# Reshaping a nanobody against a Nitrosomonas PAS domain protein

The target is a PAS domain S-box-containing protein from Nitrosomonas, possibly just one domain of it, and the binder is a 123-residue nanobody. Every structure and effect on binding described here is predicted by computer, not measured.

Target sequence: MNITSENTAELYDSRLQLRNKTTPVTLILTENGTVIESNEKSEKLLGLTIGKTGRKHISSLIPLLTEIDLLEKGNERVNPYLRFLSRIGHRFKVTGAQGRELSCLLYFSDIEYDNQHLIMVMIHPA

Starting nanobody, numbered sequentially along its chain: QVQLQESGGGLVQAGGSLRLSCTASGRTSSIRAMGWFRQAPGKDREFVAAIRRSDGDTDNAGSVKGRFTISRDNAKNTVYLQMNSLKPEDTAVYYCAAFPASEEDPGDLDTYWGQGTQVTVSS

Backbone model:
Amino acid sequence: MNITSENTAELYDSRLQLRNKTTPVTLILTENGTVIESNEKSEKLLGLTIGKTGRKHISSLIPLLTEIDLLEKGNERVNPYLRFLSRIGHRFKVTGAQGRELSCLLYFSDIEYDNQHLIMVMIHPA
Amino acid sequence: QVQLQESGGGLVQAGGSLRLSCTASGRTSSIRAMGWFRQAPGKDREFVAAIRRSDGDTDNAGSVKGRFTISRDNAKNTVYLQMNSLKPEDTAVYYCAAFPASEEDPGDLDTYWGQGTQVTVSS
Repeated sequence: MNITSENTAELYDSRLQLRNKTTPVTLILTENGTVIESNEKSEKLLGLTIGKTGRKHISSLIPLLTEIDLLEKGNERVNPYLRFLSRIGHRFKVTGAQGRELSCLLYFSDIEYDNQHLIMVMIHPA
Repeated sequence: QVQLQESGGGLVQAGGSLRLSCTASGRTSSIRAMGWFRQAPGKDREFVAAIRRSDGDTDNAGSVKGRFTISRDNAKNTVYLQMNSLKPEDTAVYYCAAFPASEEDPGDLDTYWGQGTQVTVSS
């Protein structure tokens, strides 16, 4: 618990983004790609039920992640290839509600909470 | 089509330096970024570094941060990888990659690849 004060600003920003209705579809992942949190917009776009997103793996929503690792090998941080694809505006295929194929811009971020490394993914329909 | 030609690979002692170059030719106007991947024997191909053509924004693999620097010359459609403080684990075939702006099949990486250039770092 004492470590939480060191990451309070980063966690606050991440949680605030989840609650902000102007924020795009936003997911929080564990390092293995399990979706553990999402915001209200994820229900409409992705068919996710708020509070029941556990156990879904991000690769079921973003198929490219079956081919490109979420984390850099040997480094427990977001794969720099994914970060770079985001910055150059790559349009990812995303499996939306009812199996609809979407084309989305994605943004991956490392976040820290309670000495735990998590990944935030923002999803913008393109 | 885009064609990529790498050069600058070779044999070097640990602690040494090499500079790789990659020039794009053909229909290069749609290329948004260029970069480098590498593949060591028995390992998967991995991202090394890339640079966005519009503004020179870069990213690097953690294993090469501080040792490798990517740069560009947009007029020549060329990117460079300056590789310093080389280690035996940097031994690999280095592949140039180009990332076009493709709108035809979302989710597919329409990446162009070079033939690769061998970098060997001896102890």

The nanobody covers a helical patch formed by the target's Pro80, Tyr81, Phe84, Leu85 and Ile88, using two framework residues, Phe37 and Phe47, and all three binding loops (CDRs). Acidic residues in CDR2 pair with target Arg83 and Arg87, while CDR3 reaches target Arg91 and Ser103. Each variant is built on and compared with the template, meaning the best design so far.

## Gly107 to Tyr

Gly107 in CDR3 shares a backbone-to-backbone hydrogen bond with target Arg91. With tyrosine here, the variant scores far below the template. It has no reliable modelled placement on the target, so contacts cannot explain why. This loop may need glycine's flexibility in its present setting.

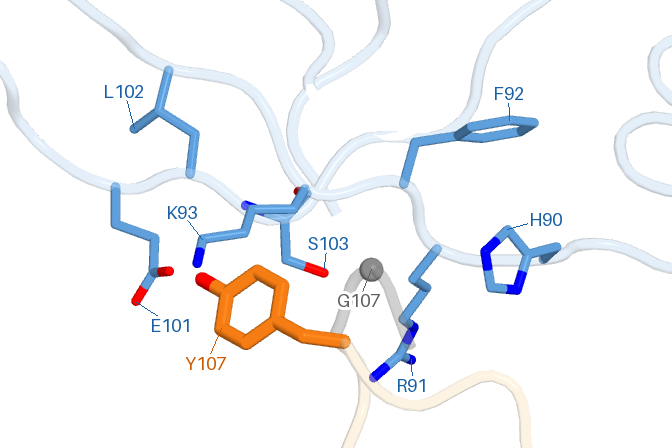
Gly107 to Tyr near target Arg91, Phe92 and Ser103, with the old residue gray, the new one orange and the target's residues blue. Here and below, any dashes link polar atoms that lie close in one sampled model; a bond that most other predictions lack is treated as absent in the text.

## Ala33 to Arg

Ala33 in CDR1 rests against target Phe84 and Ile88. Arginine is predicted to weaken binding greatly, and no dependable pose emerges. A long, charged side chain probably fits poorly where a methyl group meets two hydrophobic residues.

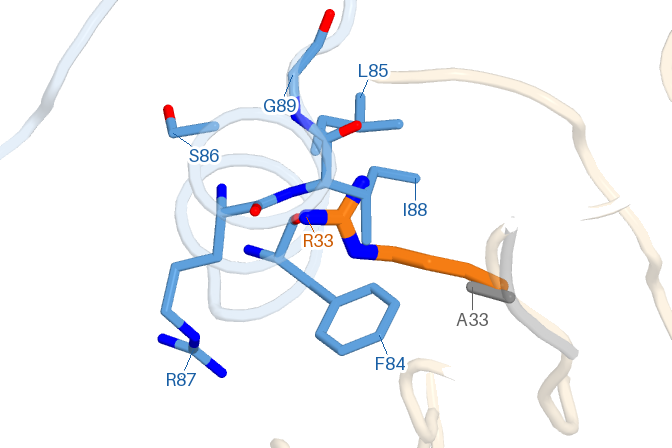
Ala33 to Arg, overlaid on the template's pose, near target Phe84, Arg87 and Ile88.

## Asp57 to Trp

Asp57 in CDR2 forms a salt bridge with target Arg87. The tryptophan variant scores below the template. Its ring lies against target Phe84 and Arg87, but the salt bridge disappears, as do other contacts, including binder Thr58's backbone hydrogen bond to Arg87. The added packing apparently cannot repay those losses.

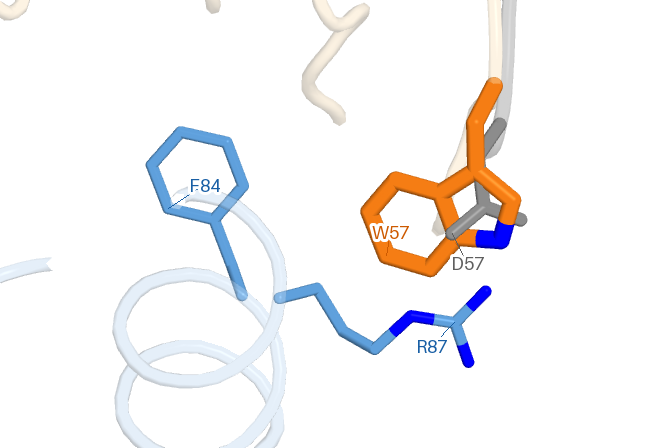
Asp57 to Trp beside target Phe84 and Arg87.

## Leu109 to Ile

Leu109 in CDR3 touches target Leu64 and Leu85. Isoleucine is predicted to strengthen binding, and this variant becomes the template. The new side chain keeps both contacts and adds target His90. Branching closer to the backbone may fit the same hydrophobic bulk more snugly into this spot.

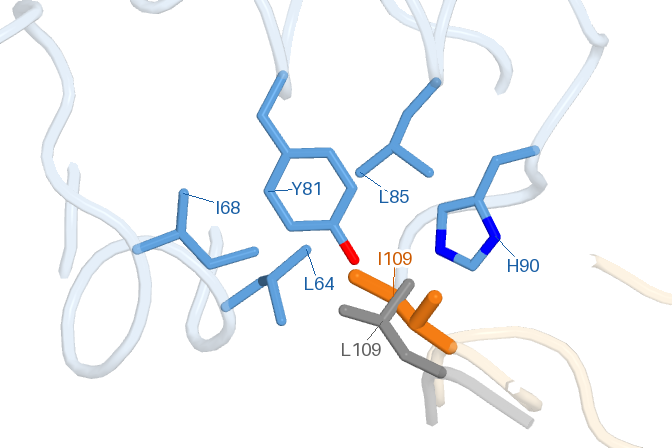
Leu109 to Ile among target Leu64, Leu85 and His90.

## Arg52 to Lys and Asp59 to Glu

Both replacements are in CDR2. Arg52 hydrogen-bonds to the backbone of target Arg87 and leans on Ile88. Asp59 forms salt bridges with target Arg83 and Arg87 and also touches Pro80 and Phe84.

The pair scores above the template and is carried forward. Lys52 repeats arginine's contacts, while Glu59 keeps both salt bridges and shifts some packing from target Arg87 to Arg83. Binder Ala33 loses touch with target Ile88. Keeping the charges while adjusting their reach may improve the fit, though neither replacement can be credited alone.

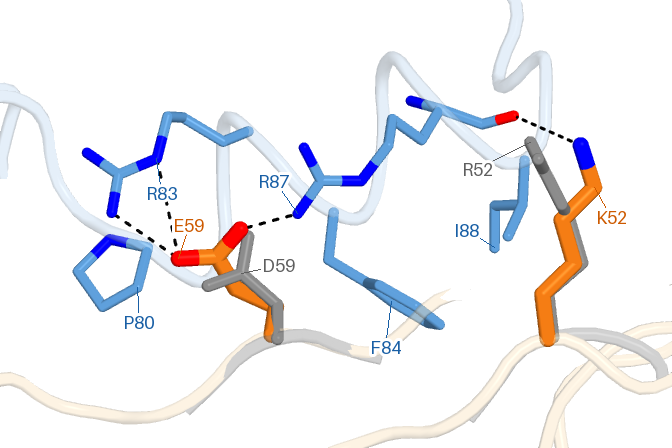
Arg52 to Lys and Asp59 to Glu with target Arg83, Phe84, Arg87 and Ile88.

## Thr58 to Asn and Phe99 to Leu

Thr58 in CDR2 hydrogen-bonds through its backbone to target Arg87, and Phe99 in CDR3 sits against target Tyr81 and Ile88. With asparagine and leucine in their places, the variant scores far below the template.

The nanobody shifts. Asn58 holds no lasting contact, Leu99 meets target Pro80 and Phe84, and binder Arg32 lets go of target Ile88. Losing the aromatic ring could unseat the interface, but either replacement may contribute.

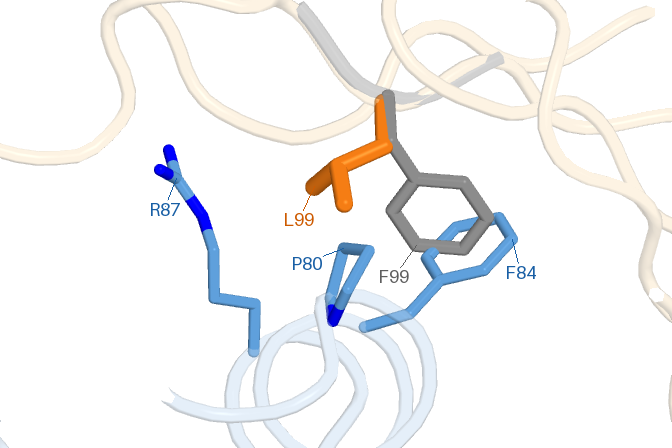
Phe99 to Leu near target Pro80, Phe84 and Arg87, with the template overlaid on the new pose.

## Asp108 to Tyr

Asp108 in CDR3 only grazes target His90. Tyrosine leaves predicted binding about the same and is not kept. It too just brushes His90, although binder Phe99 gains contact with target Phe84. The larger side chain seems to find little to hold in this template.

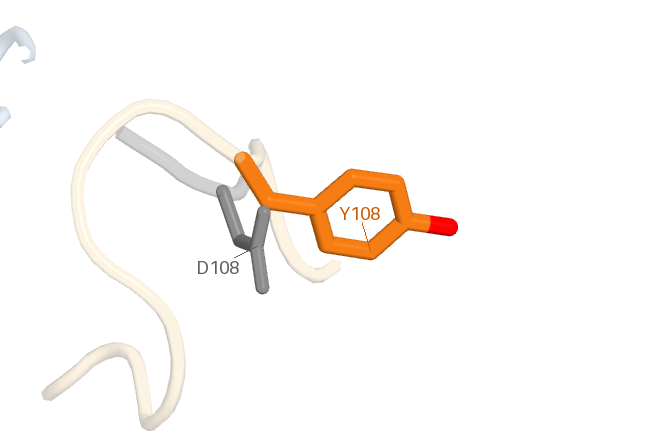
Asp108 to Tyr, with no target residue close enough to draw.

## Asp110 to Val

Asp110, also in CDR3, has no consistent partner on the target. The valine variant scores about level with the template, which stays unchanged. Valine finds no partner either, which probably explains why removing the charge matters so little.

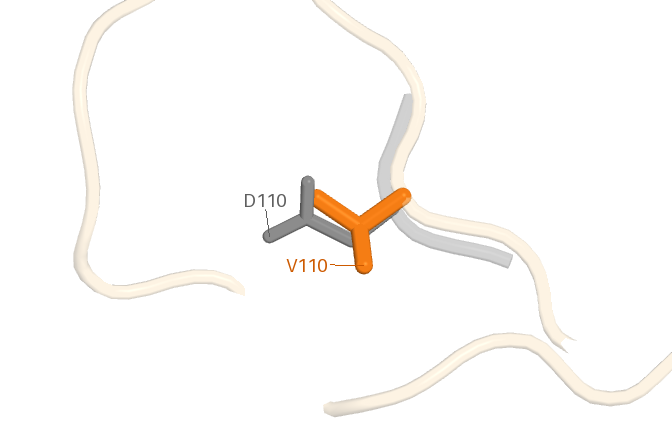
Asp110 to Val, with no target residue within drawing range.

## Arg32 to Tyr

Arg32 in CDR1 lies against target Ile88 and hydrogen-bonds to its backbone. Tyrosine is predicted to weaken binding sharply. The packing survives, but the hydrogen bond goes, and binder Glu103 loses its hold on target His90. Arginine's flexible reach likely serves that backbone in a way a rigid ring cannot.

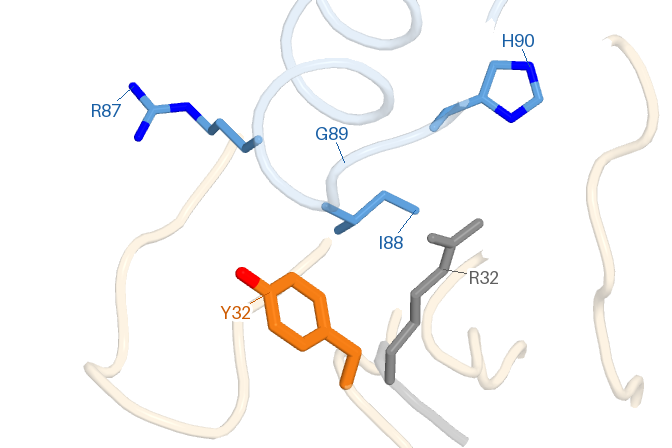
Arg32 to Tyr beside target Ile88, Gly89 and His90.

## Phe99 to Pro

Here proline replaces the CDR3 ring that rests on target Tyr81 and Ile88. The result scores far below the template. The nanobody adopts a different pose, with Pro99 touching target Tyr81 and Phe84. As with leucine, a smaller side chain may fail to span the patch, and proline also constrains the backbone.

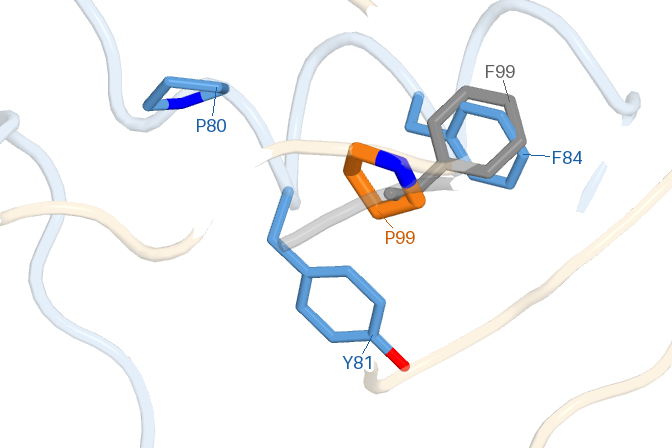
Phe99 to Pro near target Pro80, Tyr81 and Phe84, with the template overlaid on the new pose.

## Arg32 to Tyr, Glu103 to Ile and Pro106 to Asp

In the template, Arg32 holds target Ile88, while in CDR3 Glu103 hydrogen-bonds to target His90 and Pro106 touches target Ser103. Together, the three replacements are predicted to weaken binding greatly.

Tyr32 and Ile103 merely skim target Ile88 and Arg91, respectively, and Asp106 has no stable contact. Binder Gly107 also loses its backbone bond to Arg91. Tyr32 is costly alone, so the other two replacements are hard to judge.

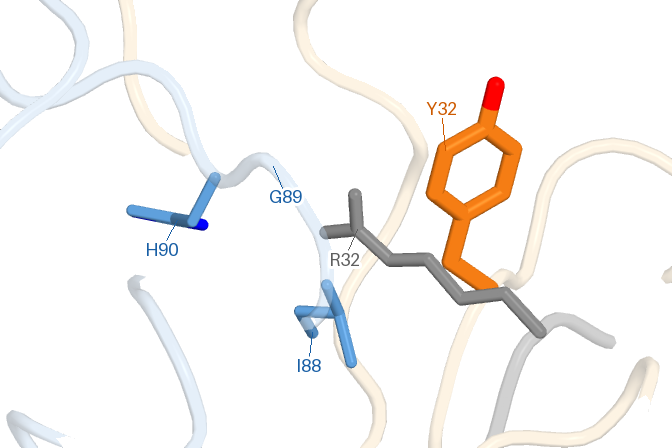
Arg32 to Tyr in the triple variant, with target Ile88, Gly89 and His90.

## Ala50 to Pro and Ile109 to Leu

Ala50 in CDR2 touches target Phe84, and Ile109 meets target Leu64 and Leu85. Introducing proline and restoring leucine gives a variant that scores far below the template, with no trustworthy pose. The reversal undoes an earlier gain, but the starting design docks with leucine, so proline may also be distorting the backbone.

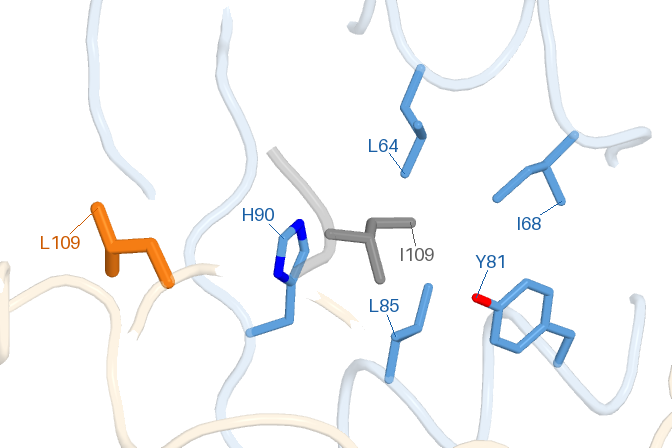
Ile109 to Leu, overlaid on the template's pose, near target Leu64, Leu85 and His90.

## Ile51 to Phe and Asp57 to Glu

In CDR2, Ile51 has only glancing contact with target Phe84, while Asp57 pairs with target Arg87. These replacements are predicted to weaken binding severely. The pose is too uncertain to read contacts from. Phenylalanine might crowd the nanobody's own fold, or glutamate might misplace the charge.

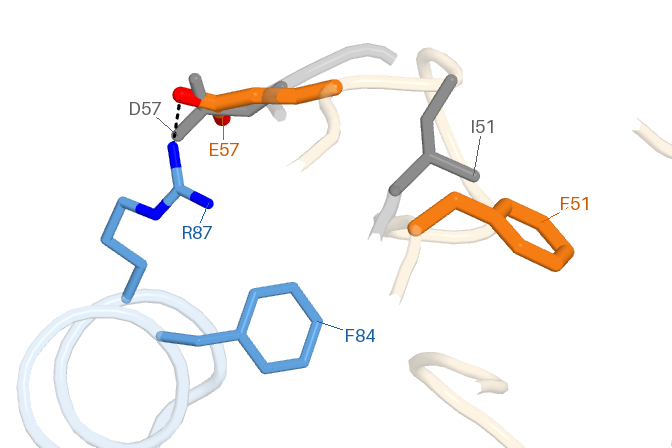
Ile51 to Phe and Asp57 to Glu with target Phe84 and Arg87.

## Pro106 to Glu, Gly107 to Tyr and Thr111 to Leu

All three sit in CDR3. Pro106 touches target Ser103, Gly107 bonds to the backbone of target Arg91, and Thr111 has no regular contact. This variant scores above the template and takes its place.

Glu106 hydrogen-bonds through its backbone to target Ser103. Tyr107 lies across the target's strand residues Phe92, Lys93, Glu101 and Ser103 and hydrogen-bonds to Glu101, while Leu111 just brushes target Tyr81. Binder Arg32, Ala33 and Phe99 gain contacts, while Glu59 and Glu103 lose some.

Tyr107 alone scores far below the starting design, so context matters. Removing the adjacent proline may let the loop position the ring, but Leu111 and the earlier replacements could also contribute.

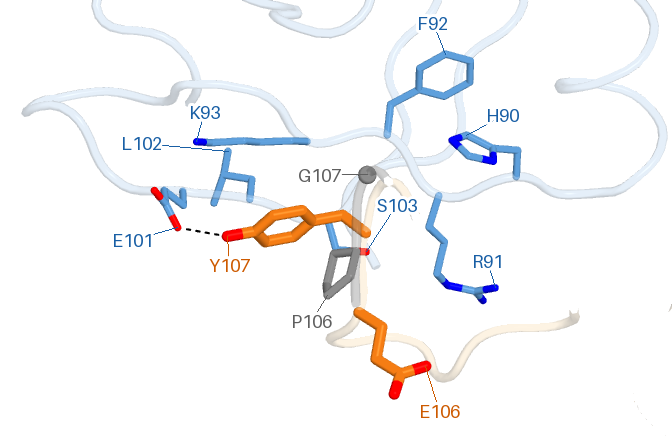
Pro106 to Glu and Gly107 to Tyr with target Phe92, Lys93, Glu101 and Ser103.

## Lys52 to Leu

Lys52 hydrogen-bonds to the backbone of target Arg87 and touches Ile88. With leucine, binding is predicted to weaken. The new side chain contacts target Phe84, Arg87 and Ile88 but cannot make that bond, and binder Arg32 and Glu106 lose bonds to target Gly89 and Ser103, respectively. A hydrogen-bond donor, which both lysine and arginine supply, seems worth more here than extra packing.

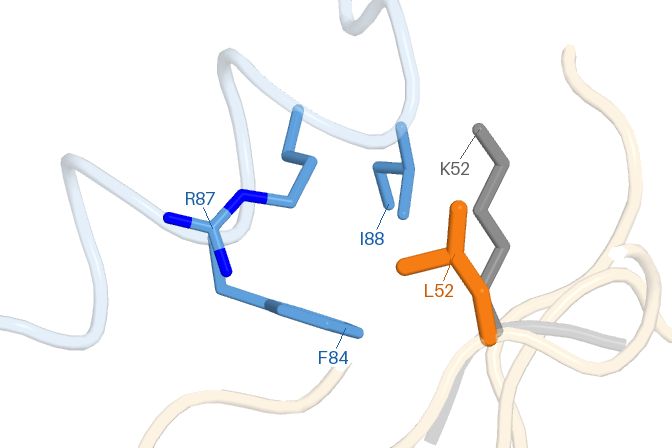
Lys52 to Leu beside target Phe84, Arg87 and Ile88.

## Ala50 to Phe, Ile51 to Val and Thr58 to Ile

Within CDR2, Ala50 rests on target Phe84, Ile51 grazes it, and Thr58's backbone bonds to target Arg87. The combination scores below the template.

All three positions keep their contacts, and binder Phe47 and Lys52 now also reach target Phe84. However, binder Arg32, Ala33 and Glu106 lose contacts with target Gly89, Ile88 and Ser103, respectively. Extra bulk at position 50 may nudge the loops out of place, though its effect is not isolated.

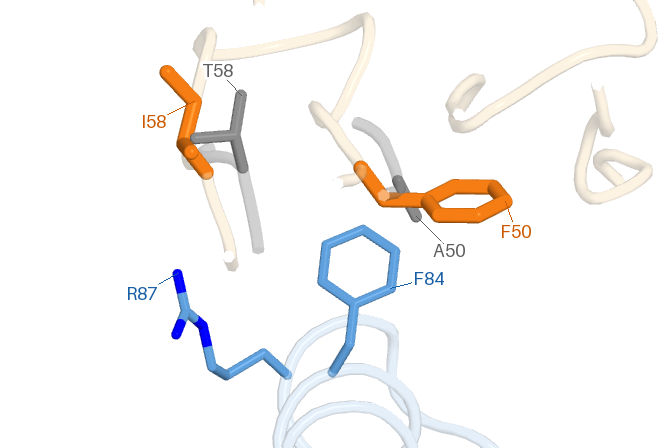
Ala50 to Phe and Thr58 to Ile with target Phe84 and Arg87.

## The resulting design

The best design combines Arg52 to Lys, Asp59 to Glu, Pro106 to Glu, Gly107 to Tyr, Leu109 to Ile and Thr111 to Leu. It scores far above the start, and its interface is confidently predicted.

Final sequence: QVQLQESGGGLVQAGGSLRLSCTASGRTSSIRAMGWFRQAPGKDREFVAAIKRSDGDTENAGSVKGRFTISRDNAKNTVYLQMNSLKPEDTAVYYCAAFPASEEDEYDIDLYWGQGTQVTVSS

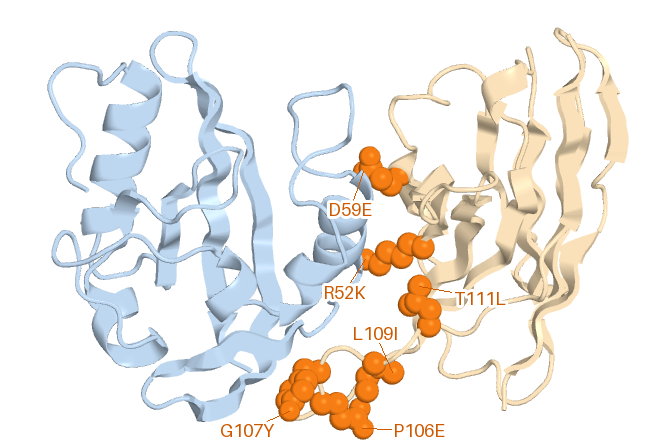
The whole final complex, with the target pale blue, the binder pale orange and side chains that differ from the start as orange spheres.

## What this target wants

The predictions favor a hydrophobic center ringed by polar contacts. Binder Phe37, Phe47 and Phe99 cover the helical patch around target Tyr81, with small Ala33 and Ala50 against target Phe84. At the rim, they favor flexible hydrogen-bond donors, Arg32 and Lys52, for the target's backbone from Arg87 to Gly89, and acidic Asp57 and Glu59 for the charge of target Arg87.

In CDR3, isoleucine is preferred to leucine at 109, although it is not among the final design's main contacts. Tyr107 extends the interface onto the target's strands, but is favored only in the variant that also carries Glu106 and Leu111. Asp108, earlier replaceable, ends up hydrogen-bonding to target His90, Arg91 and Lys93, so it may no longer be free to change.

The predictions argue against trading the rim's hydrogen bonds and salt bridges for hydrophobic bulk, or shrinking Phe99. They also disfavor a long, charged residue at 33 and, less certainly, proline or a large ring at 50.